Designing a nanobody against Dps

How does a binder hold on to a protein surface that is partly greasy and partly polar? Our target is Dps, the DNA starvation/stationary phase protection protein, from Alphaproteobacteria. The site spans helices and neighbouring loops, and it mixes a phenylalanine, alanines and prolines with glutamates and accessible backbone. A nanobody has to cover the nonpolar parts while leaving the polar groups either a partner or access to water.

The target sequence is: MHQTRNTLSANIRAESVDLLNKHLASAIDLHGQLKQAHWNVRGPNFIALHGLFDKCAAEAETYSDLLAERARGLGGEAEGTVQRAAQFSGLLAYPLGVADGQEHVFAVSGALAAFGESAREAIDRAARLGDADTADLFTEISRNVDQQLWLVESHGAPQ

The starting nanobody is: QVQLVETGGGSVQAGDSLTLSCAASERISDFQVIGWYRQVPGKEREPVAALIVVIDRTNYADSVEGRFTISRDNAKNTMYLRMSSLKPEDTAVYYCAALAAENKFISRLYWGQGTQVTVSS

Backbone model:
Amino acid sequence: MHQTRNTLSANIRAESVDLLNKHLASAIDLHGQLKQAHWNVRGPNFIALHGLFDKCAAEAETYSDLLAERARGLGGEAEGTVQRAAQFSGLLAYPLGVADGQEHVFAVSGALAAFGESAREAIDRAARLGDADTADLFTEISRNVDQQLWLVESHGAPQ
Amino acid sequence: QVQLVETGGGSVQAGDSLTLSCAASERISDFQVIGWYRQVPGKEREPVAALIVVIDRTNYADSVEGRFTISRDNAKNTMYLRMSSLKPEDTAVYYCAALAAENKFISRLYWGQGTQVTVSS
């Protein structure tokens, strides 16, 4: 932990930094999974799904930035390397060999739901630590992920 | 390696009900998503129903909404598709599907063998 004039205690800041870095790993992984879906989608609804998955990936990159910069603002280090993400992500791996758009919707909805559930739990964790601003950050992420999940699920119906 | 085995297919009359079962070789509570697809000969396989395990959220194709229900029994490692008010256009081979981890770094989309459902007018 680096020295800072941040008014949260060093113990609270250390706990929040750990929570943020765990979700940073998952957000980096989520971004990669959404890009994988974006690159590999085929079939009916290709244009819509191709664009939607890329928009979701851009949001996951935004989550990574929010998480990393909050950790830095608390005096911590952002642990955002691919190797750290592979080690500490809470997501299941994205399946390879998926080509059909509906199979990608099936897989992406699972990934967004898992990340969203973890972000929602992190709201309560940060609040219990006494770090209301980190809880607020996870609340923002959780709302955005819920919206992305809704949009992805809306493409699960055949046309 | 996950194995999925469908049962419960058969021939019924329009308006009848039928329940498909899919037994899994692994704990369904550990899967990410489970679902049912169907395929009419000469057409591509299409989704019917899905359940996102972690949030217990269900989704249905528009053509089956209100008539079909996906469910699971974690104790029996079995998922179900309850089909009511069946129509001739529901005639297809039905496949269960699951997204599950093979290990920490690999997940796969697993499929059952398929079971035939035939709905006569």

All the structures and outcomes here are model predictions, and experiments might show something different. Residues are numbered sequentially along each chain, without an antibody numbering scheme. Each round makes a mutation in the working design, meaning the best nanobody so far.

At the start, the binder's Val33, Tyr37, Ala50, Leu99 and Leu109 gather around the target's Phe106. The binder's CDR2 loop lies against target Ser109, Ala113, Glu117 and Glu153, while its CDR3 loop forms hydrogen bonds to the backbone of target Gln87 and Ala93.

Round 1. We begin in CDR2 with isoleucine 52 to methionine, which scores below the working design. Isoleucine rests against the target's Ser109 and Ala113, and methionine also reaches Leu149 and Glu153. Elsewhere, binder Lys104 gains contact with target Gln87, while binder Val54 loses target Ala113. The added reach may not pay for a more flexible side chain and a disturbed neighbour.

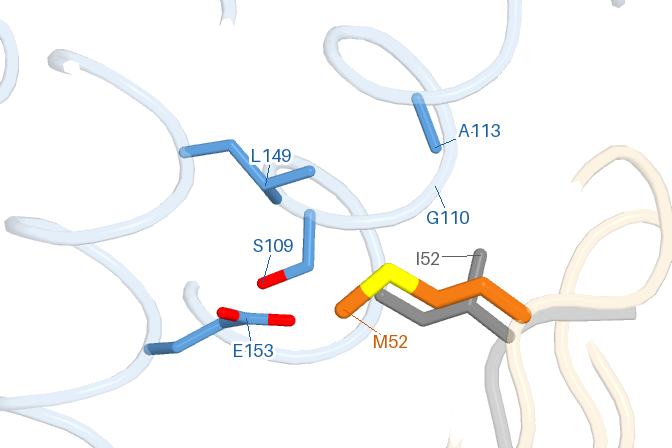
Isoleucine 52 to methionine, with the old side chain in gray, the new one in orange, and target Ser109, Ala113, Leu149 and Glu153 in blue. Dashes in these pictures mark polar contacts in a single prediction; the text follows the consensus of the predictions, so the two can differ.

Round 2. With serine 107 to isoleucine, in CDR3, predicted binding is greatly reduced. Serine sits against the target's Ala93 and hydrogen-bonds to its backbone, whereas the mutant cannot be placed on the target with confidence. Isoleucine removes the hydroxyl and adds branched bulk, and either could spoil a close approach to backbone.

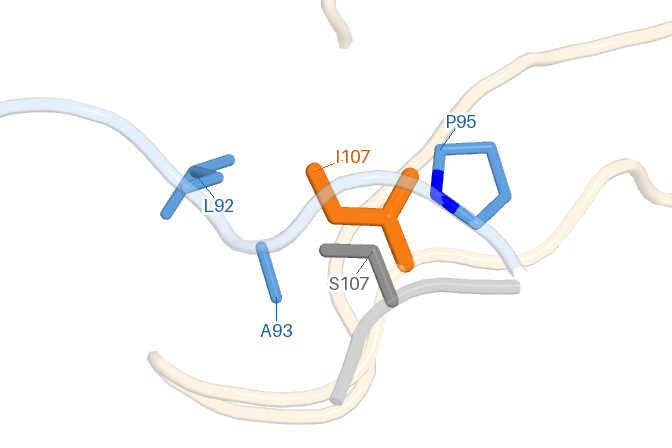
Serine 107 to isoleucine, beside target Leu92, Ala93 and Pro95.

Round 3. Glycine 35 to serine, in CDR1, scores far below the working design. Glycine only grazes the target's Phe106, and with serine no reliable complex emerges. One reading is that having no side chain here leaves room for the aromatic ring and the binder residues around it.

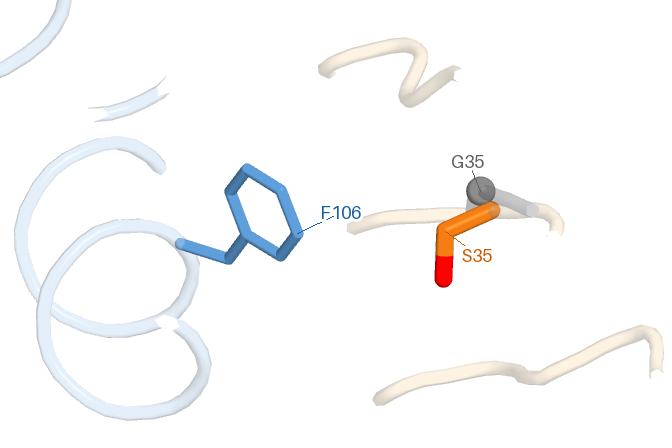
Glycine 35 to serine, beside target Phe106.

Round 4. Back in CDR3, phenylalanine 105 to lysine is far inferior by the score. The phenylalanine makes only glancing contact with target Ala86 and Ala93, yet lysine leaves the binding arrangement uncertain. Such light contact does not explain so large a loss.

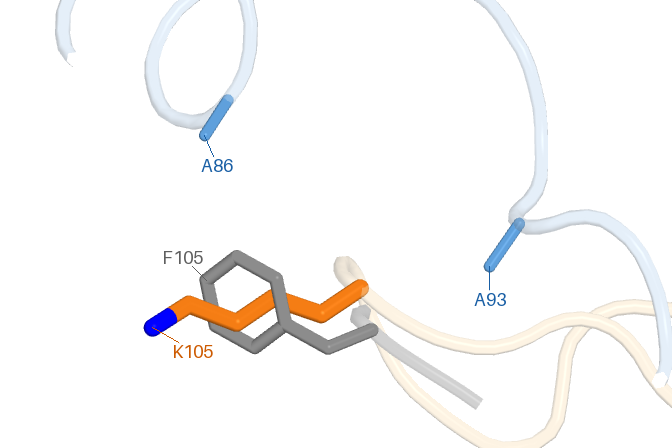
Phenylalanine 105 to lysine, with target Ala86 and Ala93.

Round 5. At the same position, phenylalanine 105 to proline sharply reduces predicted binding. Again, a faint touch on the target's alanines gives way to an uncertain complex. Since a flexible, charged residue and a small, rigid one both do badly, the aromatic ring may be supporting the shape of CDR3 itself.

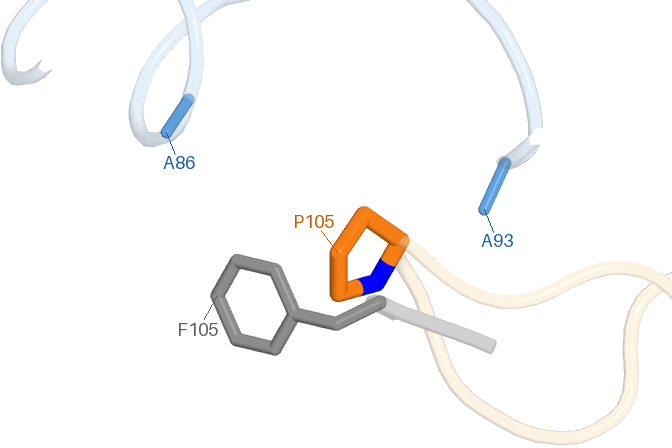
Phenylalanine 105 to proline, with target Ala86 and Ala93.

Round 6. In CDR1, glutamine 32 to threonine scores far below the working design. Glutamine lies against the target's Leu92 and Gly110 and hydrogen-bonds to the Gly110 backbone. The threonine variant has no dependable placement. Although threonine is also polar, it is shorter and branches near the backbone, so it may be unable to fill the same space.

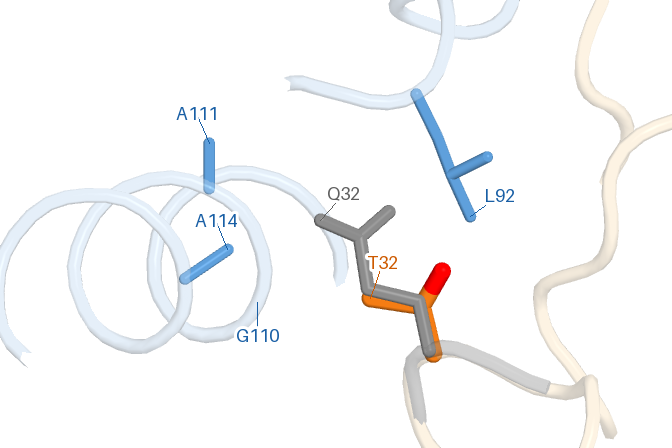
Glutamine 32 to threonine, near target Leu92, Gly110, Ala111 and Ala114.

Round 7. Next is glutamine 32 to tyrosine, and predicted binding is again greatly reduced. The model cannot settle on a complex, so we cannot say what replaces the contacts with target Leu92 and Gly110. Tyrosine has reach, but it is broad and stiff. Taken with threonine, it suggests that this spot suits a long, slender side chain.

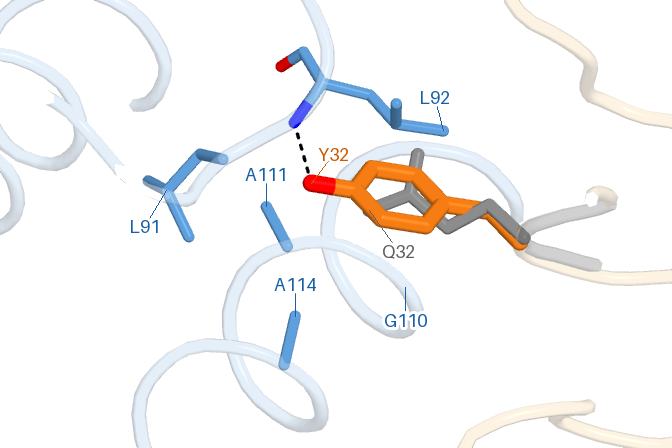
Glutamine 32 to tyrosine, near target Leu91, Leu92, Gly110, Ala111 and Ala114.

Round 8. Arginine 57 to asparagine, in CDR2, is inferior by the score. Arginine forms a salt bridge with the target's Glu153, and asparagine replaces it with a neutral hydrogen bond. Binder Pro47 gains contact with target Pro158, but that apparently does not make up for the lost attraction between opposite charges.

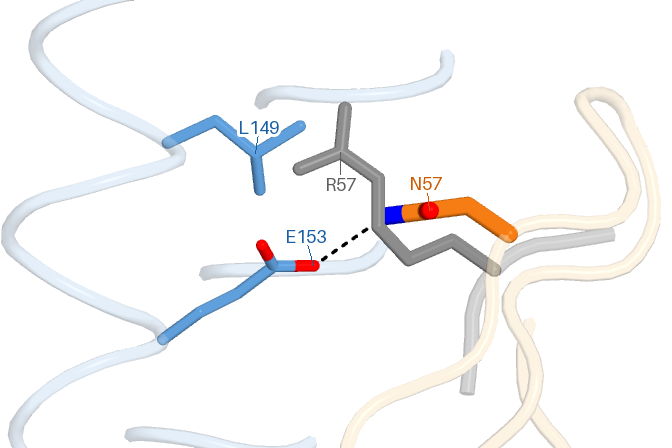
Arginine 57 to asparagine, with target Leu149 and Glu153.

Round 9. Changing leucine 99 to tyrosine, in CDR3, puts the mutant far below the working design in score. Leucine nestles among the target's Pro95, Phe106 and Ala107, while tyrosine yields no trustworthy arrangement. A larger ring with a polar tip probably fits poorly into this nonpolar cluster. Our working design is still the starting nanobody.

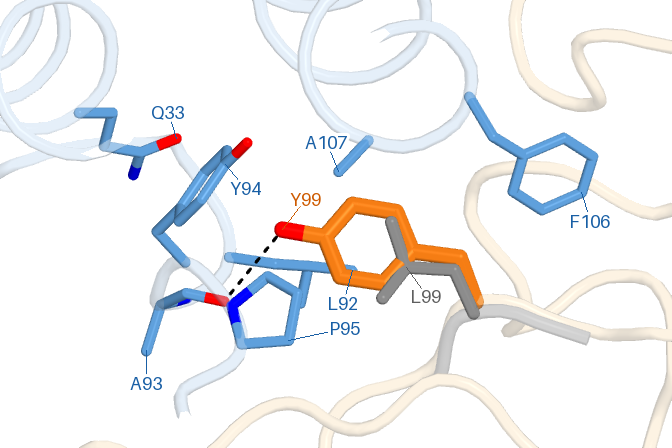
Leucine 99 to tyrosine, among target residues including Pro95, Phe106 and Ala107.

Round 10. With arginine 108 to serine, also in CDR3, predicted binding is improved. Both residues merely brush the target's Pro95. The new contacts appear elsewhere, as binder Ile52 meets target Glu153 and binder Lys104 settles against target Gln87. Removing a long, charged side chain may let the nanobody seat better, though the local contacts do not show why. Ser108 joins the working design.

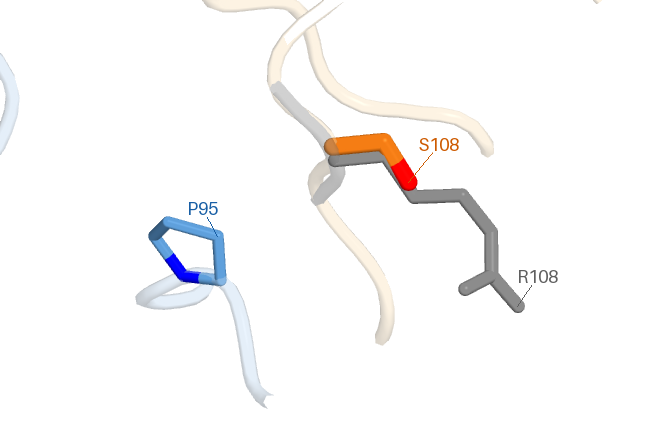
Arginine 108 to serine, beside target Pro95.

Round 11. Next door in the binder, leucine 109 to isoleucine scores above the working design. Both isomers lie against the target's Glu103 and Phe106. Binder Ile52 picks up contact with target Ala113 in this comparison, while binder Gln32 loses its hydrogen bond to the backbone of target Gly110, so that bond appears dispensable. Moving the side chain's branch point may refine the fit without adding volume. We carry Ile109 forward along with Ser108.

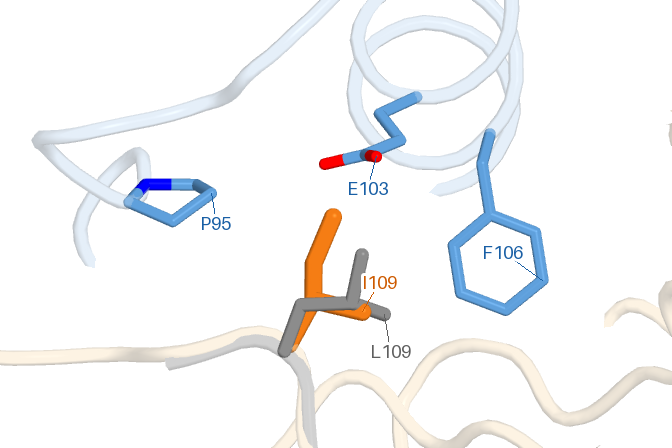
Leucine 109 to isoleucine, with target Pro95, Glu103 and Phe106.

Round 12. Returning to CDR2, arginine 57 to tyrosine reduces predicted binding. In the working design, arginine both leans on the target's Glu153 and forms a salt bridge with it, but tyrosine keeps only the packing. Binder Asn59 also trades its packing and hydrogen bond with that glutamate for a bond to its backbone. Both neutral replacements at position 57 fall short, which points to the value of the positive charge.

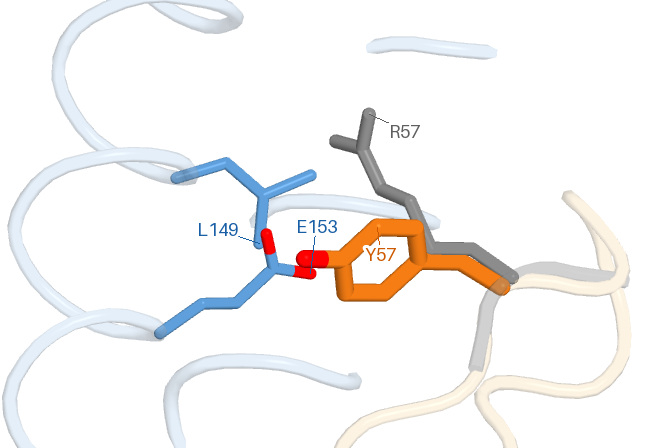
Arginine 57 to tyrosine, with target Leu149 and Glu153.

Round 13. Asparagine 103 to aspartate, in CDR3, leaves predicted binding essentially unchanged. Neither residue makes lasting contact with the target, which may be why a negative charge on a similar shape matters so little. The working design keeps asparagine.

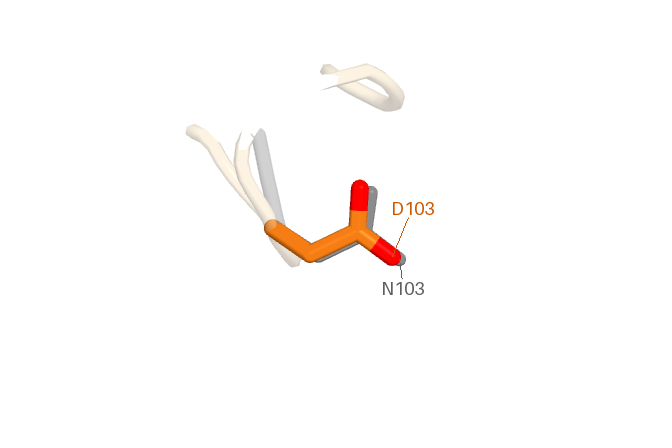
Asparagine 103 to aspartate, with no target residue close enough to be drawn.

Round 14. One position along, lysine 104 to leucine is far inferior by the score. Lysine lies along the target's Gln87 and hydrogen-bonds to its backbone, whereas leucine finds no steady contact. Across the interface, binder Asn59 also loses its hydrogen bond to target Glu153. Lysine's length and polar tip plausibly tether this part of CDR3 in a way that a shorter hydrocarbon cannot.

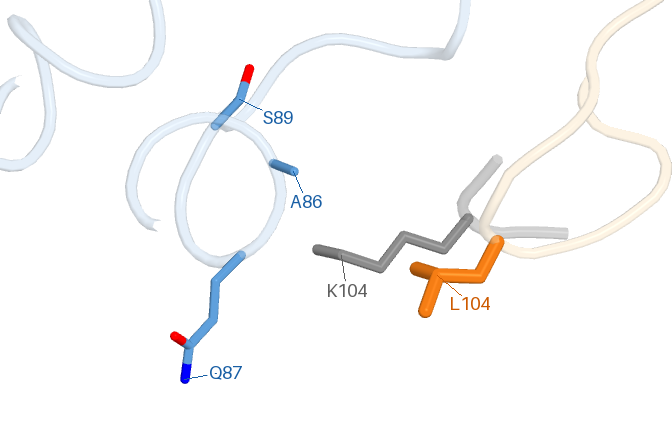
Lysine 104 to leucine, near target Ala86, Gln87 and Ser89.

Round 15. Isoleucine 34 to serine, in CDR1, scores about level with the working design. Either residue has only marginal contact with the target's Phe106, so this side chain probably contributes little to the interface. The mutation is not carried forward.

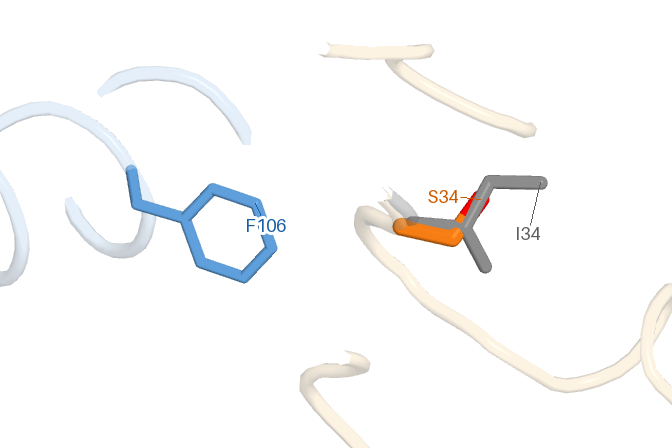
Isoleucine 34 to serine, beside target Phe106.

Round 16. In CDR3, isoleucine 109 to phenylalanine scores below the working design. The ring keeps the contacts with target Glu103 and Phe106 and adds Pro95, which binder Ser107 now touches too. But packing is lost between binder Gln32 and target Gly110, binder Ile52 and target Ala113, and binder Leu99 and target Phe106. The larger residue seems to gain its own contact by nudging the rest of the nanobody out of place, and Ile109 stays.

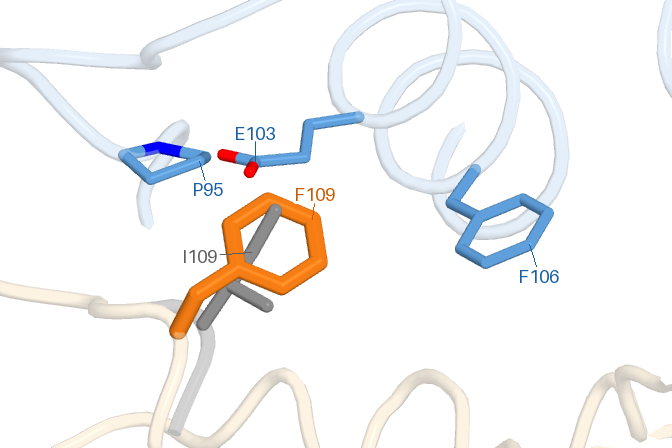
Isoleucine 109 to phenylalanine, with target Pro95, Glu103 and Phe106.

Round 17. With serine 107 to glutamate, predicted binding is greatly reduced. Serine's close contact and backbone hydrogen bond with target Ala93 give way to a complex too uncertain to interpret. Both hydrophobic isoleucine and charged glutamate do badly here, suggesting a need for small size, a hydroxyl, or both.

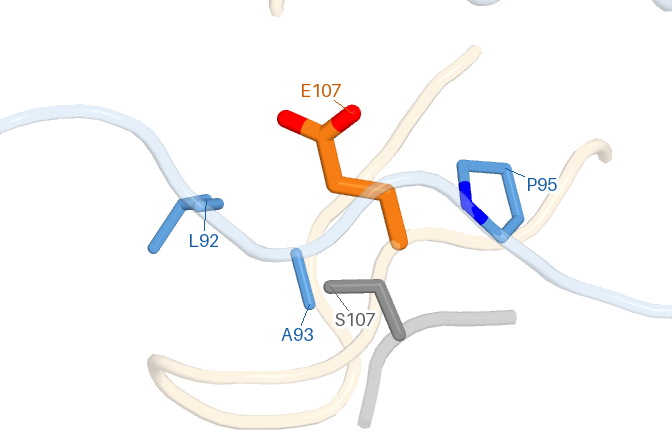
Serine 107 to glutamate, beside target Leu92, Ala93 and Pro95.

Round 18. Isoleucine 34 to phenylalanine leaves predicted binding about the same. The ring, like the isoleucine, scarcely reaches the target's Phe106. With small and large replacements both tolerated, the interface appears insensitive to this side chain, and the working design keeps isoleucine.

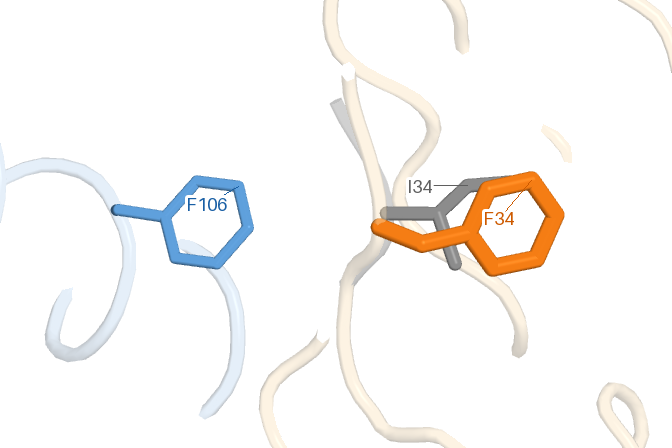
Isoleucine 34 to phenylalanine, beside target Phe106.

The best design overall comes from round 11 and combines arginine 108 to serine with leucine 109 to isoleucine. It scores far above the starting nanobody, and its interface is predicted with confidence.

Its sequence is: QVQLVETGGGSVQAGDSLTLSCAASERISDFQVIGWYRQVPGKEREPVAALIVVIDRTNYADSVEGRFTISRDNAKNTMYLRMSSLKPEDTAVYYCAALAAENKFISSIYWGQGTQVTVSS

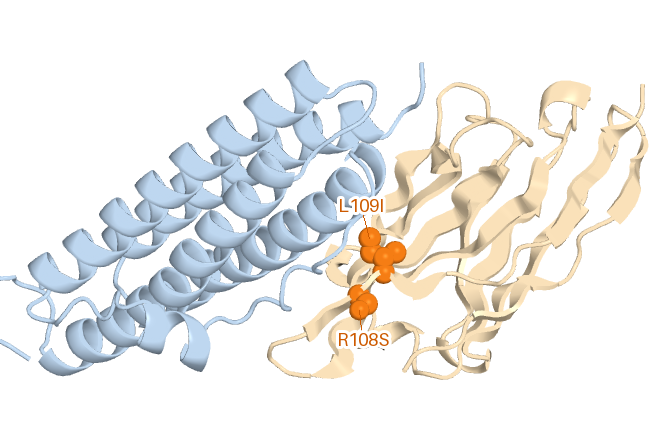
The whole final complex, with the target in pale blue, the binder in pale orange, and the changed side chains, Ser108 and Ile109, as orange spheres.

So what does this target want from a binder? The predictions favor a compact nonpolar cluster around its Phe106, supplied by binder Val33, Ala50, Leu99 and Ile109, with glycine at position 35. At binder position 109, isoleucine is preferred to both leucine and phenylalanine. Beside this cluster, binder Ile52, Val54 and Ile55 cover the helix around target Ala113, and slender Gln32 fits against target Leu92 and Gly110.

Around that core, the predictions favor specific polar partners: the binder's positive Arg57, accompanied by Asn59, at target Glu153, its long Lys104 at the backbone of target Gln87, and its small Ser107 at the backbone of target Ala93. They also favor keeping binder Phe105 and having serine rather than arginine at 108, although neither position makes much direct contact. Binder positions 34 and 103 tolerate the replacements tried.

What the predictions warn against is aromatic bulk at binder positions 99 and 109, shorter or broader residues at 32, larger ones at 35 and 107, methionine at 52, and giving up the salt bridge or the CDR3 hydrogen bonds to target backbone. An extra contact at one residue always has to be weighed against what the rest of the interface loses.